An arginine, met by aspartates from the binder, is the landmark of this site on SoxR, a redox-sensitive transcriptional activator from Actinomycetota. Beside it runs a helical surface rich in alanine, valine and leucine, with further charged residues around the rim. All structures and binding changes described here are a computational model's predictions, and none has been observed in an experiment.

Target sequence: MASLLTIGEVSERSGVAPSALRFYESRGLISSVRTTGNQRRFRRDVLRRVAIIQAANQVGLSLQEIGGCLAVLPVGRMARAADWVEVAERLRPLVDRRLADIEELRRELGGASPGGGVAQR

Starting binder, an 85-residue minibinder: MSAVESFLEAMRKFRSGGDASLQEVLEKFKKVKDEEFDEGDVGKFSEENPAAAELLEIFLRAFKKLGDDVDENDANFLIILFGRR

A model of the two together, with the target as the first chain:
Amino acid sequence: MASLLTIGEVSERSGVAPSALRFYESRGLISSVRTTGNQRRFRRDVLRRVAIIQAANQVGLSLQEIGGCLAVLPVGRMARAADWVEVAERLRPLVDRRLADIEELRRELGGASPGGGVAQR
Amino acid sequence: MSAVESFLEAMRKFRSGGDASLQEVLEKFKKVKDEEFDEGDVGKFSEENPAAAELLEIFLRAFKKLGDDVDENDANFLIILFGRR
């Protein structure tokens, strides 16, 4: 039997509170299985999912955007290398947009406007 | 050169189409999980692309929490996100 983690173990390893992990599950960002005693268990690759969710959310992506990228991951089996490549490829344009937004804000705060084509300004 | 700095250098070379192989990037990344890093290590990368460095640091710290679960897929993930900056 592959190593399965309790919600407490995922919380301890990831630093994410159990309530936030339940919220992620309710949004389909992570998936669990239930034991005979109706206890949540998570496949080990959930740790990588949570790491990606935390990082992507911290850089400013919404959970809805992140969920769209993670939706390519399998249900009921461990993800493979190609699955993680697909997640990264779906995340890349969103991360690129965040980078562009941050650079624009830095230019505005630094007093130099990049300028061209900003009609509403 | 610190483990983080070595990893960032390998990524930059790979990003530019240079001579760094994916295997080299993976080996440098595995050393990052074993060592602590600080703002100075990421700061050298940030001189060229400060927004990318900031976001990369966030992902590096999140993936470092994987501990022994860190593997070549994590390095490749970061290369896809940041390697063509």

The binder meets the target mainly through helices 4 and 5 and their adjoining loops, and the landmark arginine is target R48. Each variant is built on the best design so far, the incumbent, and compared with it. Replacements are always in the binder.

## Variant 1: F59Y, D69N

If the binder takes on F59Y and D69N, its engagement with the target will likely be impaired. Binder F59, on helix 4, rests against target A55, A56 and V59, whereas tyrosine keeps only A55. In the following loop, binder D69 forms salt bridges with target R13 and R44. Neutral asparagine gives these up, retaining just the backbone hydrogen bond to target R48. Either loss could explain the decline, and the starting design remains the incumbent.

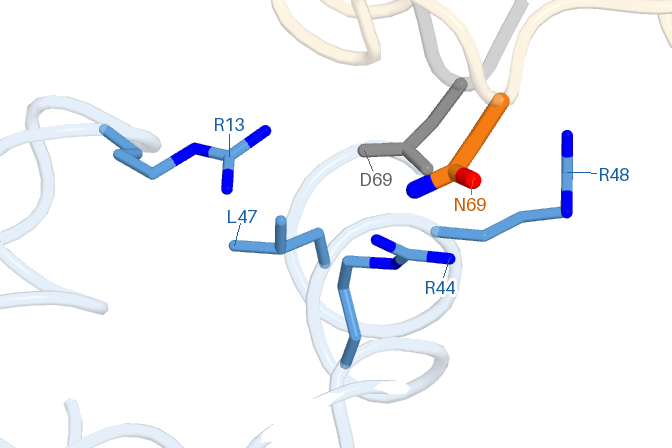
Binder D69N beside target R13, R44, L47 and R48, with the old side chain in gray, the new one in orange and target residues in blue. Throughout, dashed lines are the polar contacts of just the one model drawn; the text follows the consensus of the predictions, so the two can differ.

## Variant 2: L55M, D71K

The predicted grip of the L55M, D71K variant neither tightens nor loosens. On helix 4, binder L55 lies against target V59, L99 and I102, and methionine, also nonpolar, trades I102 for R98. In the loop, lysine loses the salt bridge from binder D71 to target R48. Elsewhere, binder E54 loses its bridge to target R106, while binder N73 gains a hydrogen bond to the backbone of target A81. The D71 bridge appears dispensable, though gains may mask its loss. Neither replacement is kept.

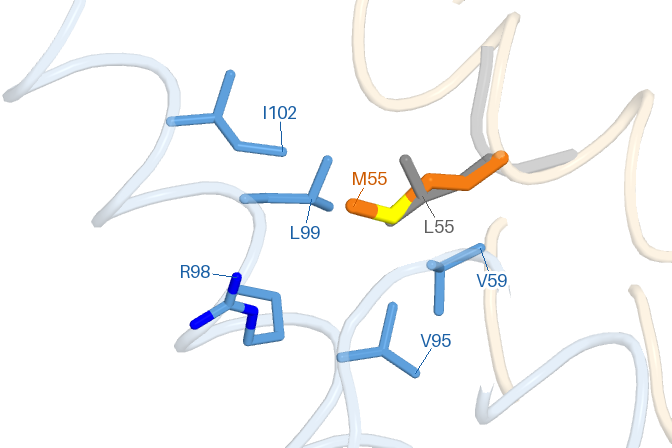
Binder L55M with target V59, V95, R98, L99 and I102.

## Variant 3: E39S, A62E, N73D

Together, E39S, A62E and N73D are expected to leave affinity for the target intact. Binder position 39, in a loop, has no lasting contact either way. On helix 4, binder A62 touches only target A51, while the longer glutamate also reaches Q54 and A55 and hydrogen bonds to Q58. On helix 5, binder D73 adds target W84 to the existing contact with A81. Binder L66 slips off target R48, however, and the broader interface brings no clear predicted benefit. The incumbent stands.

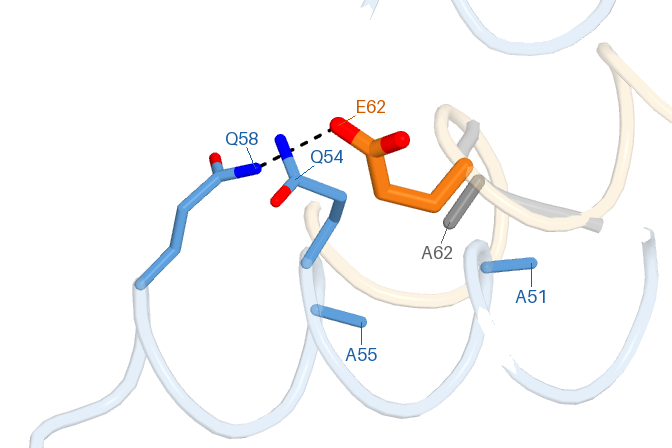
Binder A62E with target A51, Q54, A55 and Q58.

## Variant 4: F59H, D74Q

The computed affinity of the F59H, D74Q variant comes out far behind the incumbent's. The model cannot place this binder reliably, so only the old contacts offer clues. Histidine puts a polar ring where binder F59 covered nonpolar target A55, A56 and V59. Glutamine removes the charge with which binder D74, on helix 5, paired with target R48. Both changes are plausibly harmful, and both are dropped.

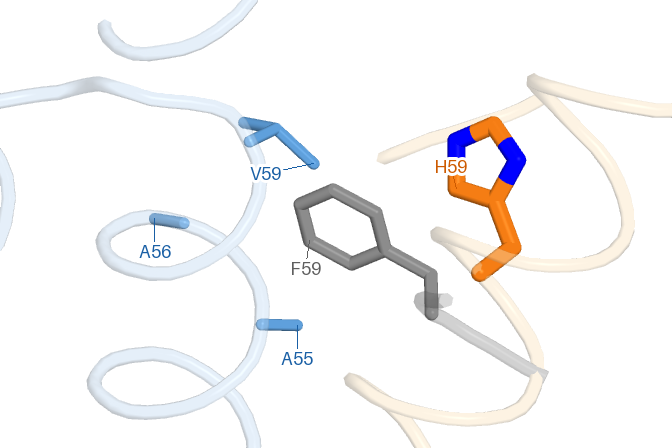
Binder F59H, laid onto the earlier design's pose, with target A55, A56 and V59.

## Variant 5: A51V, F63I, D74K

With A51V, F63I and D74K, the binder's engagement will likely be severely impaired. Again no dependable bound structure emerges. Valine adds bulk where binder A51 meets target I102, isoleucine removes the ring that binder F63 lays on target A51 and I52, and lysine brings a positive charge toward target R48. This variant and the previous one both remove binder D74, which suggests that its salt bridge matters, although neither tests it alone. Nothing carries forward.

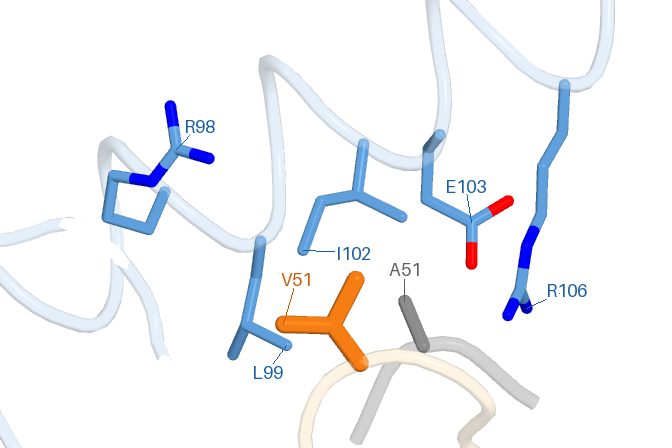
Binder A51V, laid onto the earlier design's pose, near target R98, L99, I102, E103 and R106.

## Variant 6: I80A, L81P

The modelled grip of the I80A, L81P variant loosens sharply. Both positions are on helix 5. Binder I80 spans target V85, A88 and E89, of which alanine reaches only A88. Binder L81 covers target A88, L91 and R92, while proline touches V95 instead. The salt bridge from binder R85 to target D96 also disappears. Lost nonpolar surface and proline's tendency to disrupt helices are both likely causes, and the incumbent is retained.

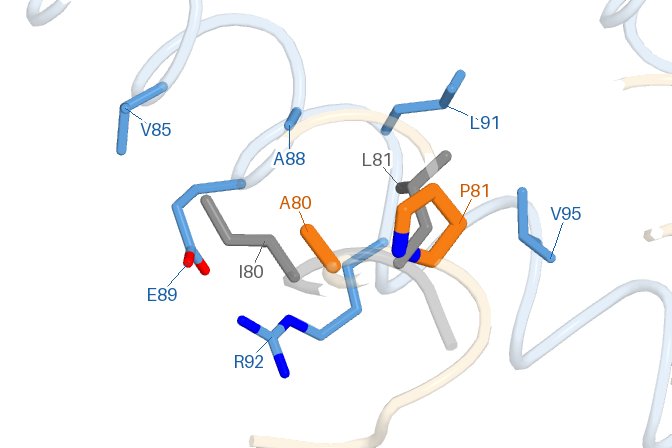
Binder I80A and L81P with target V85, A88, E89, L91, R92 and V95.

## Variant 7: A51S, F59T, F63W

A51S, F59T and F63W are expected to lower affinity greatly. Binder S51 still meets target I102, and binder W63 still meets target A51 and I52. The conspicuous change is at binder position 59, where threonine merely grazes target A55. Nearby, binder L55 shifts away from target L99 and I102, and binder E54 loses its bridge to target R106. Removing the large ring may unseat this stretch of helix 4, though the other replacements could contribute. All three are discarded.

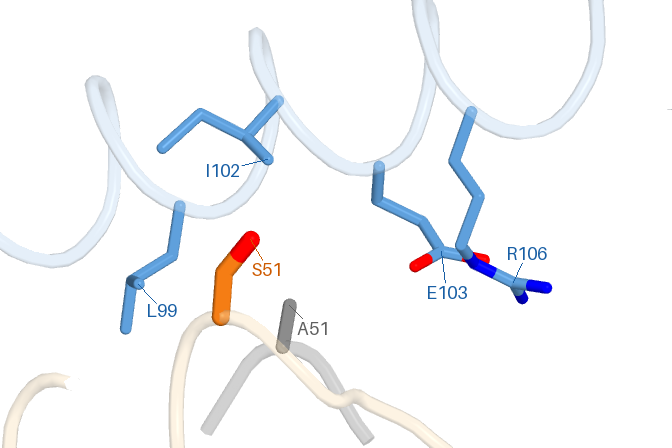
Binder A51S with target L99, I102, E103 and R106.

## Variant 8: N49Q, I58V, D71S

Set against the incumbent, the N49Q, I58V, D71S variant comes out even in predicted affinity. Binder N49, in a loop, only brushes target E103, so glutamine has little to lose. Valine preserves the contacts of binder I58 with target A55, Q58 and V59, suggesting that a slightly smaller nonpolar side chain suffices. Serine gives up the bridge from binder D71 to target R48, again without evident cost. The incumbent is unchanged.

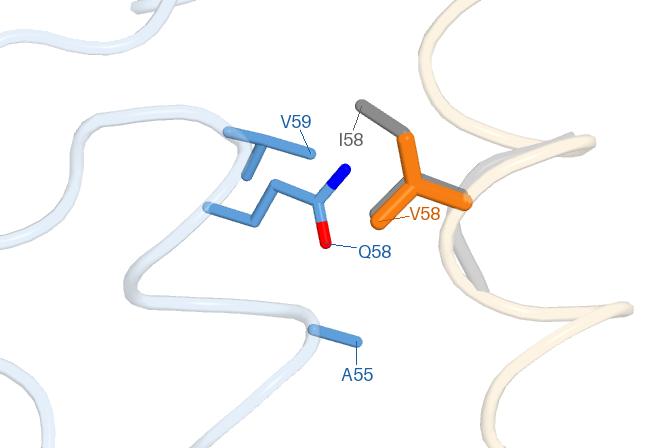
Binder I58V with target A55, Q58 and V59.

## Variant 9: V42F, A62E, N73D

If the binder takes on V42F, A62E and N73D, its engagement will likely be enhanced. As in variant 3, binder E62 extends from target A51 to Q54 and A55 and hydrogen bonds to Q58, while binder D73 adds target W84. Binder L66 and D69 lose their contacts with target R48. Loop position 42 of the binder makes no steady contact before or after.

The same interface pair gave no advantage alongside E39S, so the difference seems to lie in the accompanying loop replacement, for reasons the contacts do not show. This variant becomes the incumbent, with all three replacements.

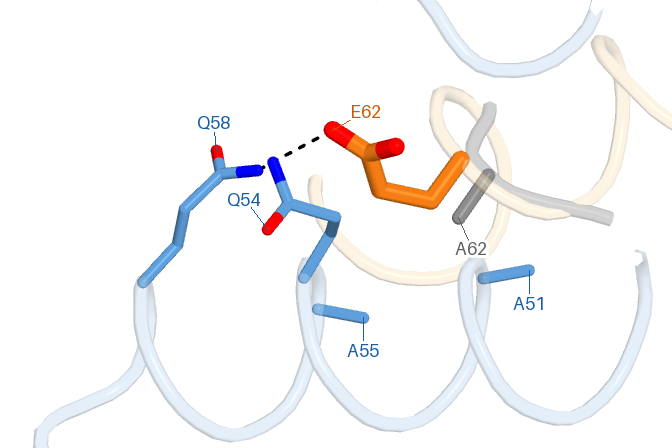
Binder A62E beside target A51, Q54, A55 and Q58.

## Variant 10: E39T, L55E, D69E

The predicted grip of the E39T, L55E, D69E variant loosens drastically. Its position on the target is too uncertain to read contacts from. Binder E39 had no steady partner. Glutamate at binder position 55 would put a charge against target V59, L99 and I102, a poor match compared with leucine or methionine. Binder D69E keeps its charge, but the extra length might misalign the bridges to target R13 and R44. None is adopted.

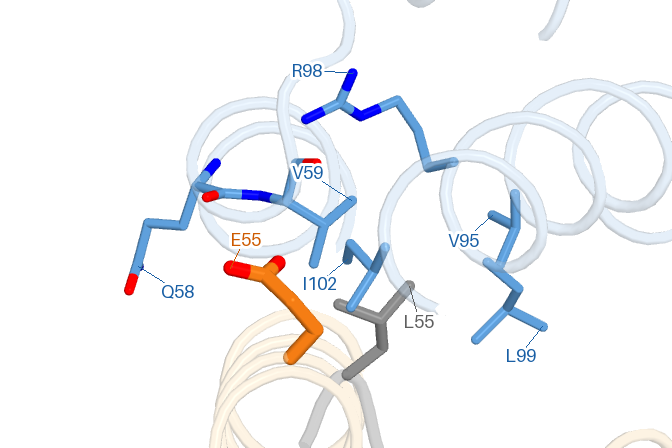
Binder L55E, laid onto the earlier design's pose, with target Q58, V59, V95, R98, L99 and I102.

## Variant 11: F59V, F77W, R84N

F59V, F77W and R84N are expected to lower affinity. In this incumbent, binder F59 reaches target A55, V59 and L91, but valine reaches only A55. On helix 5, tryptophan retains the contacts of binder F77 with target I52, A88 and L91 while losing V87. Asparagine removes the positive charge of binder loop residue R84 from beside target R92. That should relieve repulsion, but any benefit seems outweighed by poorer nonpolar packing. The incumbent stays.

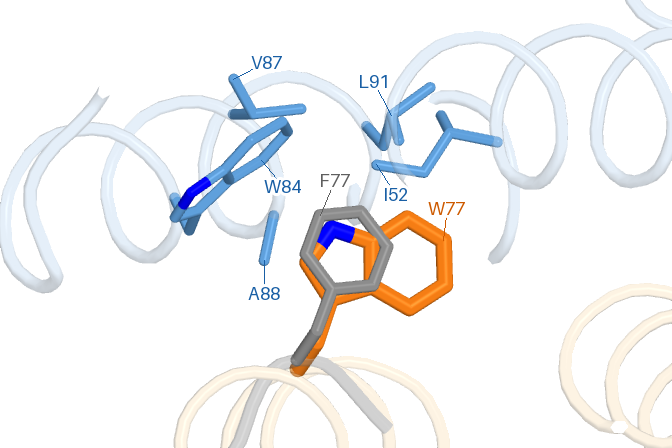
Binder F77W with target I52, W84, V87, A88 and L91.

## Variant 12: A52K, F59Y

The computed affinity of the A52K, F59Y variant comes out level with the incumbent's. On helix 4, binder A52 scarcely reaches target L99, whereas lysine lies against it. Binder Y59 holds target A55 and V59 but loses L91, and binder R85 loses its bridge to target D96. Tyrosine thus seems tolerable here, which points toward D69N as the problem in variant 1, although the backgrounds differ and lysine may be compensating. Neither replacement is retained.

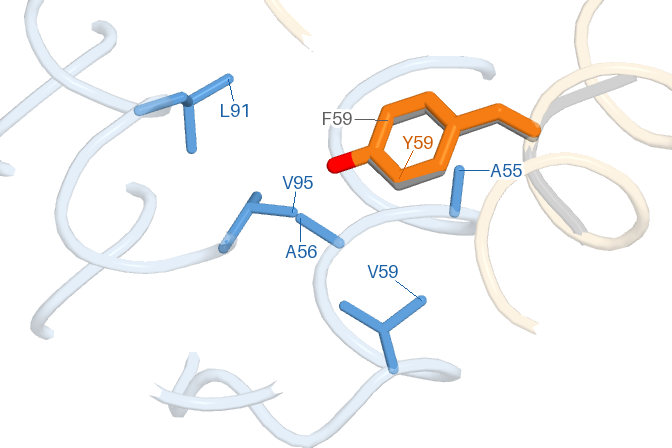
Binder F59Y with target A55, A56, V59, L91 and V95.

## Variant 13: R15N, L66F

With R15N and L66F, engagement with the target will likely be impaired. Binder position 15, on helix 1, has no persistent contact in either form. On helix 4, phenylalanine keeps binder L66's contact with target L47 and its backbone hydrogen bond to target R13, and adds R48 and A51. Its neighbor, binder K65, no longer rests against target S14. The ring may crowd this corner, or R15N may affect the fold, but the contacts do not settle it. Both are dropped.

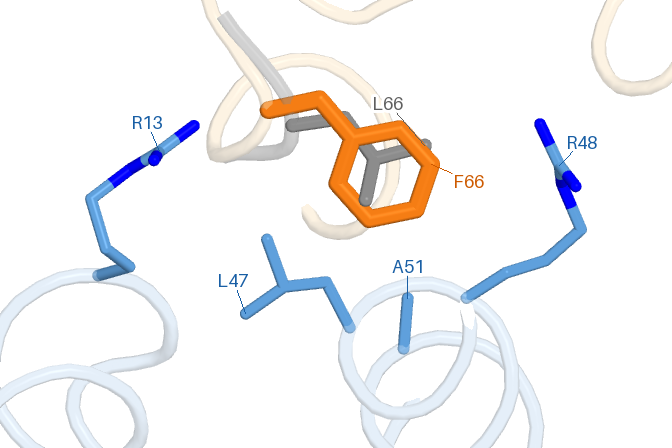
Binder L66F with target R13, L47, R48 and A51.

## Variant 14: I58S, D73L, L81Y

The modelled grip of the I58S, D73L, L81Y variant loosens greatly. No trustworthy bound arrangement is found. Serine strips nonpolar bulk from binder position 58, opposite target A55, Q58 and V59. Leucine replaces binder D73 beside target A81 and W84, and tyrosine introduces a large ring where binder L81 fitted against target L91 and R92. Any of these could upset the fit, and the incumbent remains.

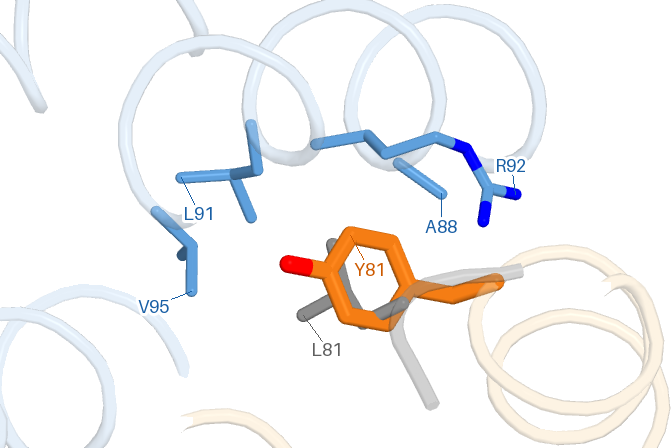
Binder L81Y with target A88, L91, R92 and V95.

## Variant 15: D41S, V70I

D41S and V70I are expected to raise affinity for the target. Both sit in binder loops, and neither has a steady target contact before or after. Elsewhere, binder L66 regains its contact with target R48. Because binder position 70 directly follows the salt-bridging D69, a better-supported loop is one possibility, but the contacts explain little. The pair carries forward into a new incumbent.

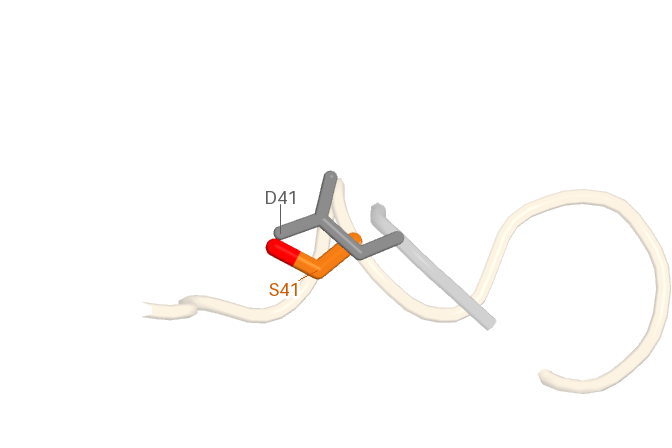
Binder D41S, with no target residue close enough to be drawn.

## Variant 16: F29L, F45Y, E57L

The predicted affinity of the F29L, F45Y, E57L variant comes out ahead of the incumbent's. These positions lie on binder helices 2, 3 and 4 respectively, and none makes lasting contact with the target in either form. Binder L66 exchanges target R48 for A51. The gain may come from packing within the binder, since the interface offers no clear explanation. All three replacements join the incumbent.

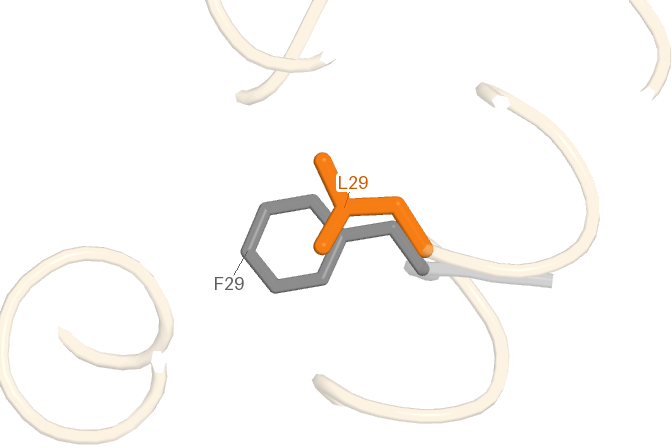
Binder F29L, with no target residue near enough to appear.

## Variant 17: I58H, F59I

If the binder takes on I58H and F59I, its engagement will likely be impaired. Binder H58 keeps target V59 but loses A55 and Q58, while binder I59 keeps target A55 but loses V59. Binder F63 also lifts off target A51. A polar ring and a smaller branched side chain appear to cover this patch less well than the original pair, so the incumbent holds.

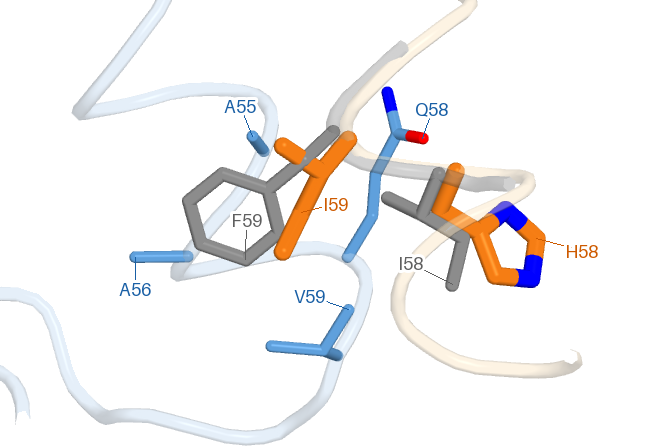
Binder I58H and F59I with target A55, A56, Q58 and V59.

## The resulting design

The best design overall is variant 16, which carries F29L, D41S, V42F, F45Y, E57L, A62E, V70I and N73D. Its predicted binding is far better than that of the starting design, and its interface is modelled with confidence.

Final binder: MSAVESFLEAMRKFRSGGDASLQEVLEKLKKVKDEEFDEGSFGKYSEENPAAAELLLIFLREFKKLGDDIDEDDANFLIILFGRR

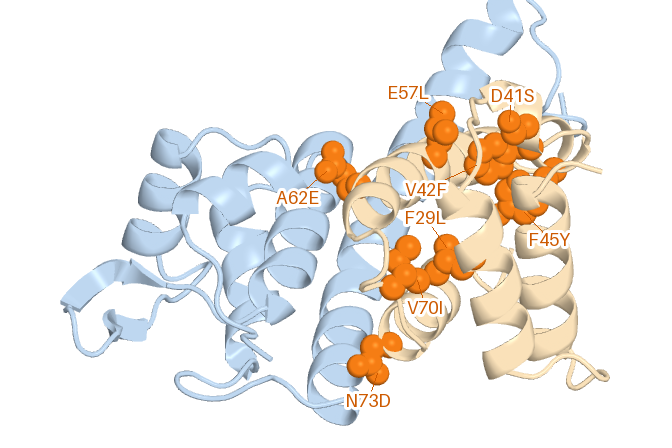
The whole final complex, with the target in pale blue, the binder in pale orange and side chains that differ from the start as orange spheres.

## What the target asks of a binder

Replacements were always made in groups, so preferences at single positions are inferences. The predictions favor a nonpolar core on helix 4: leucine or methionine at binder position 55 for target V59 and L99, isoleucine or valine at 58, and a large aromatic ring at 59 for target A55 and V59. They also favor retaining binder F63 and F77 against target I52, L66 against target L47, and I80 and L81 along the target surface from V85 to R92.

At the arginine cluster, the predictions favor aspartate at binder position 69 for target R13 and R44, and at 74 for target R48, while position 71 appears permissive. Binder E62 and D73 broaden the interface, but are not shown to improve predicted binding by themselves. Every improved variant includes replacements with no steady target contact, so the binder's supporting loops and helices deserve attention too.

The predictions argue against charged or small polar side chains in the nonpolar core, shrinking binder position 59, proline within helix 5, and removing the charge of binder D69 or D74. Added contacts alone are not a reliable sign of stronger predicted binding.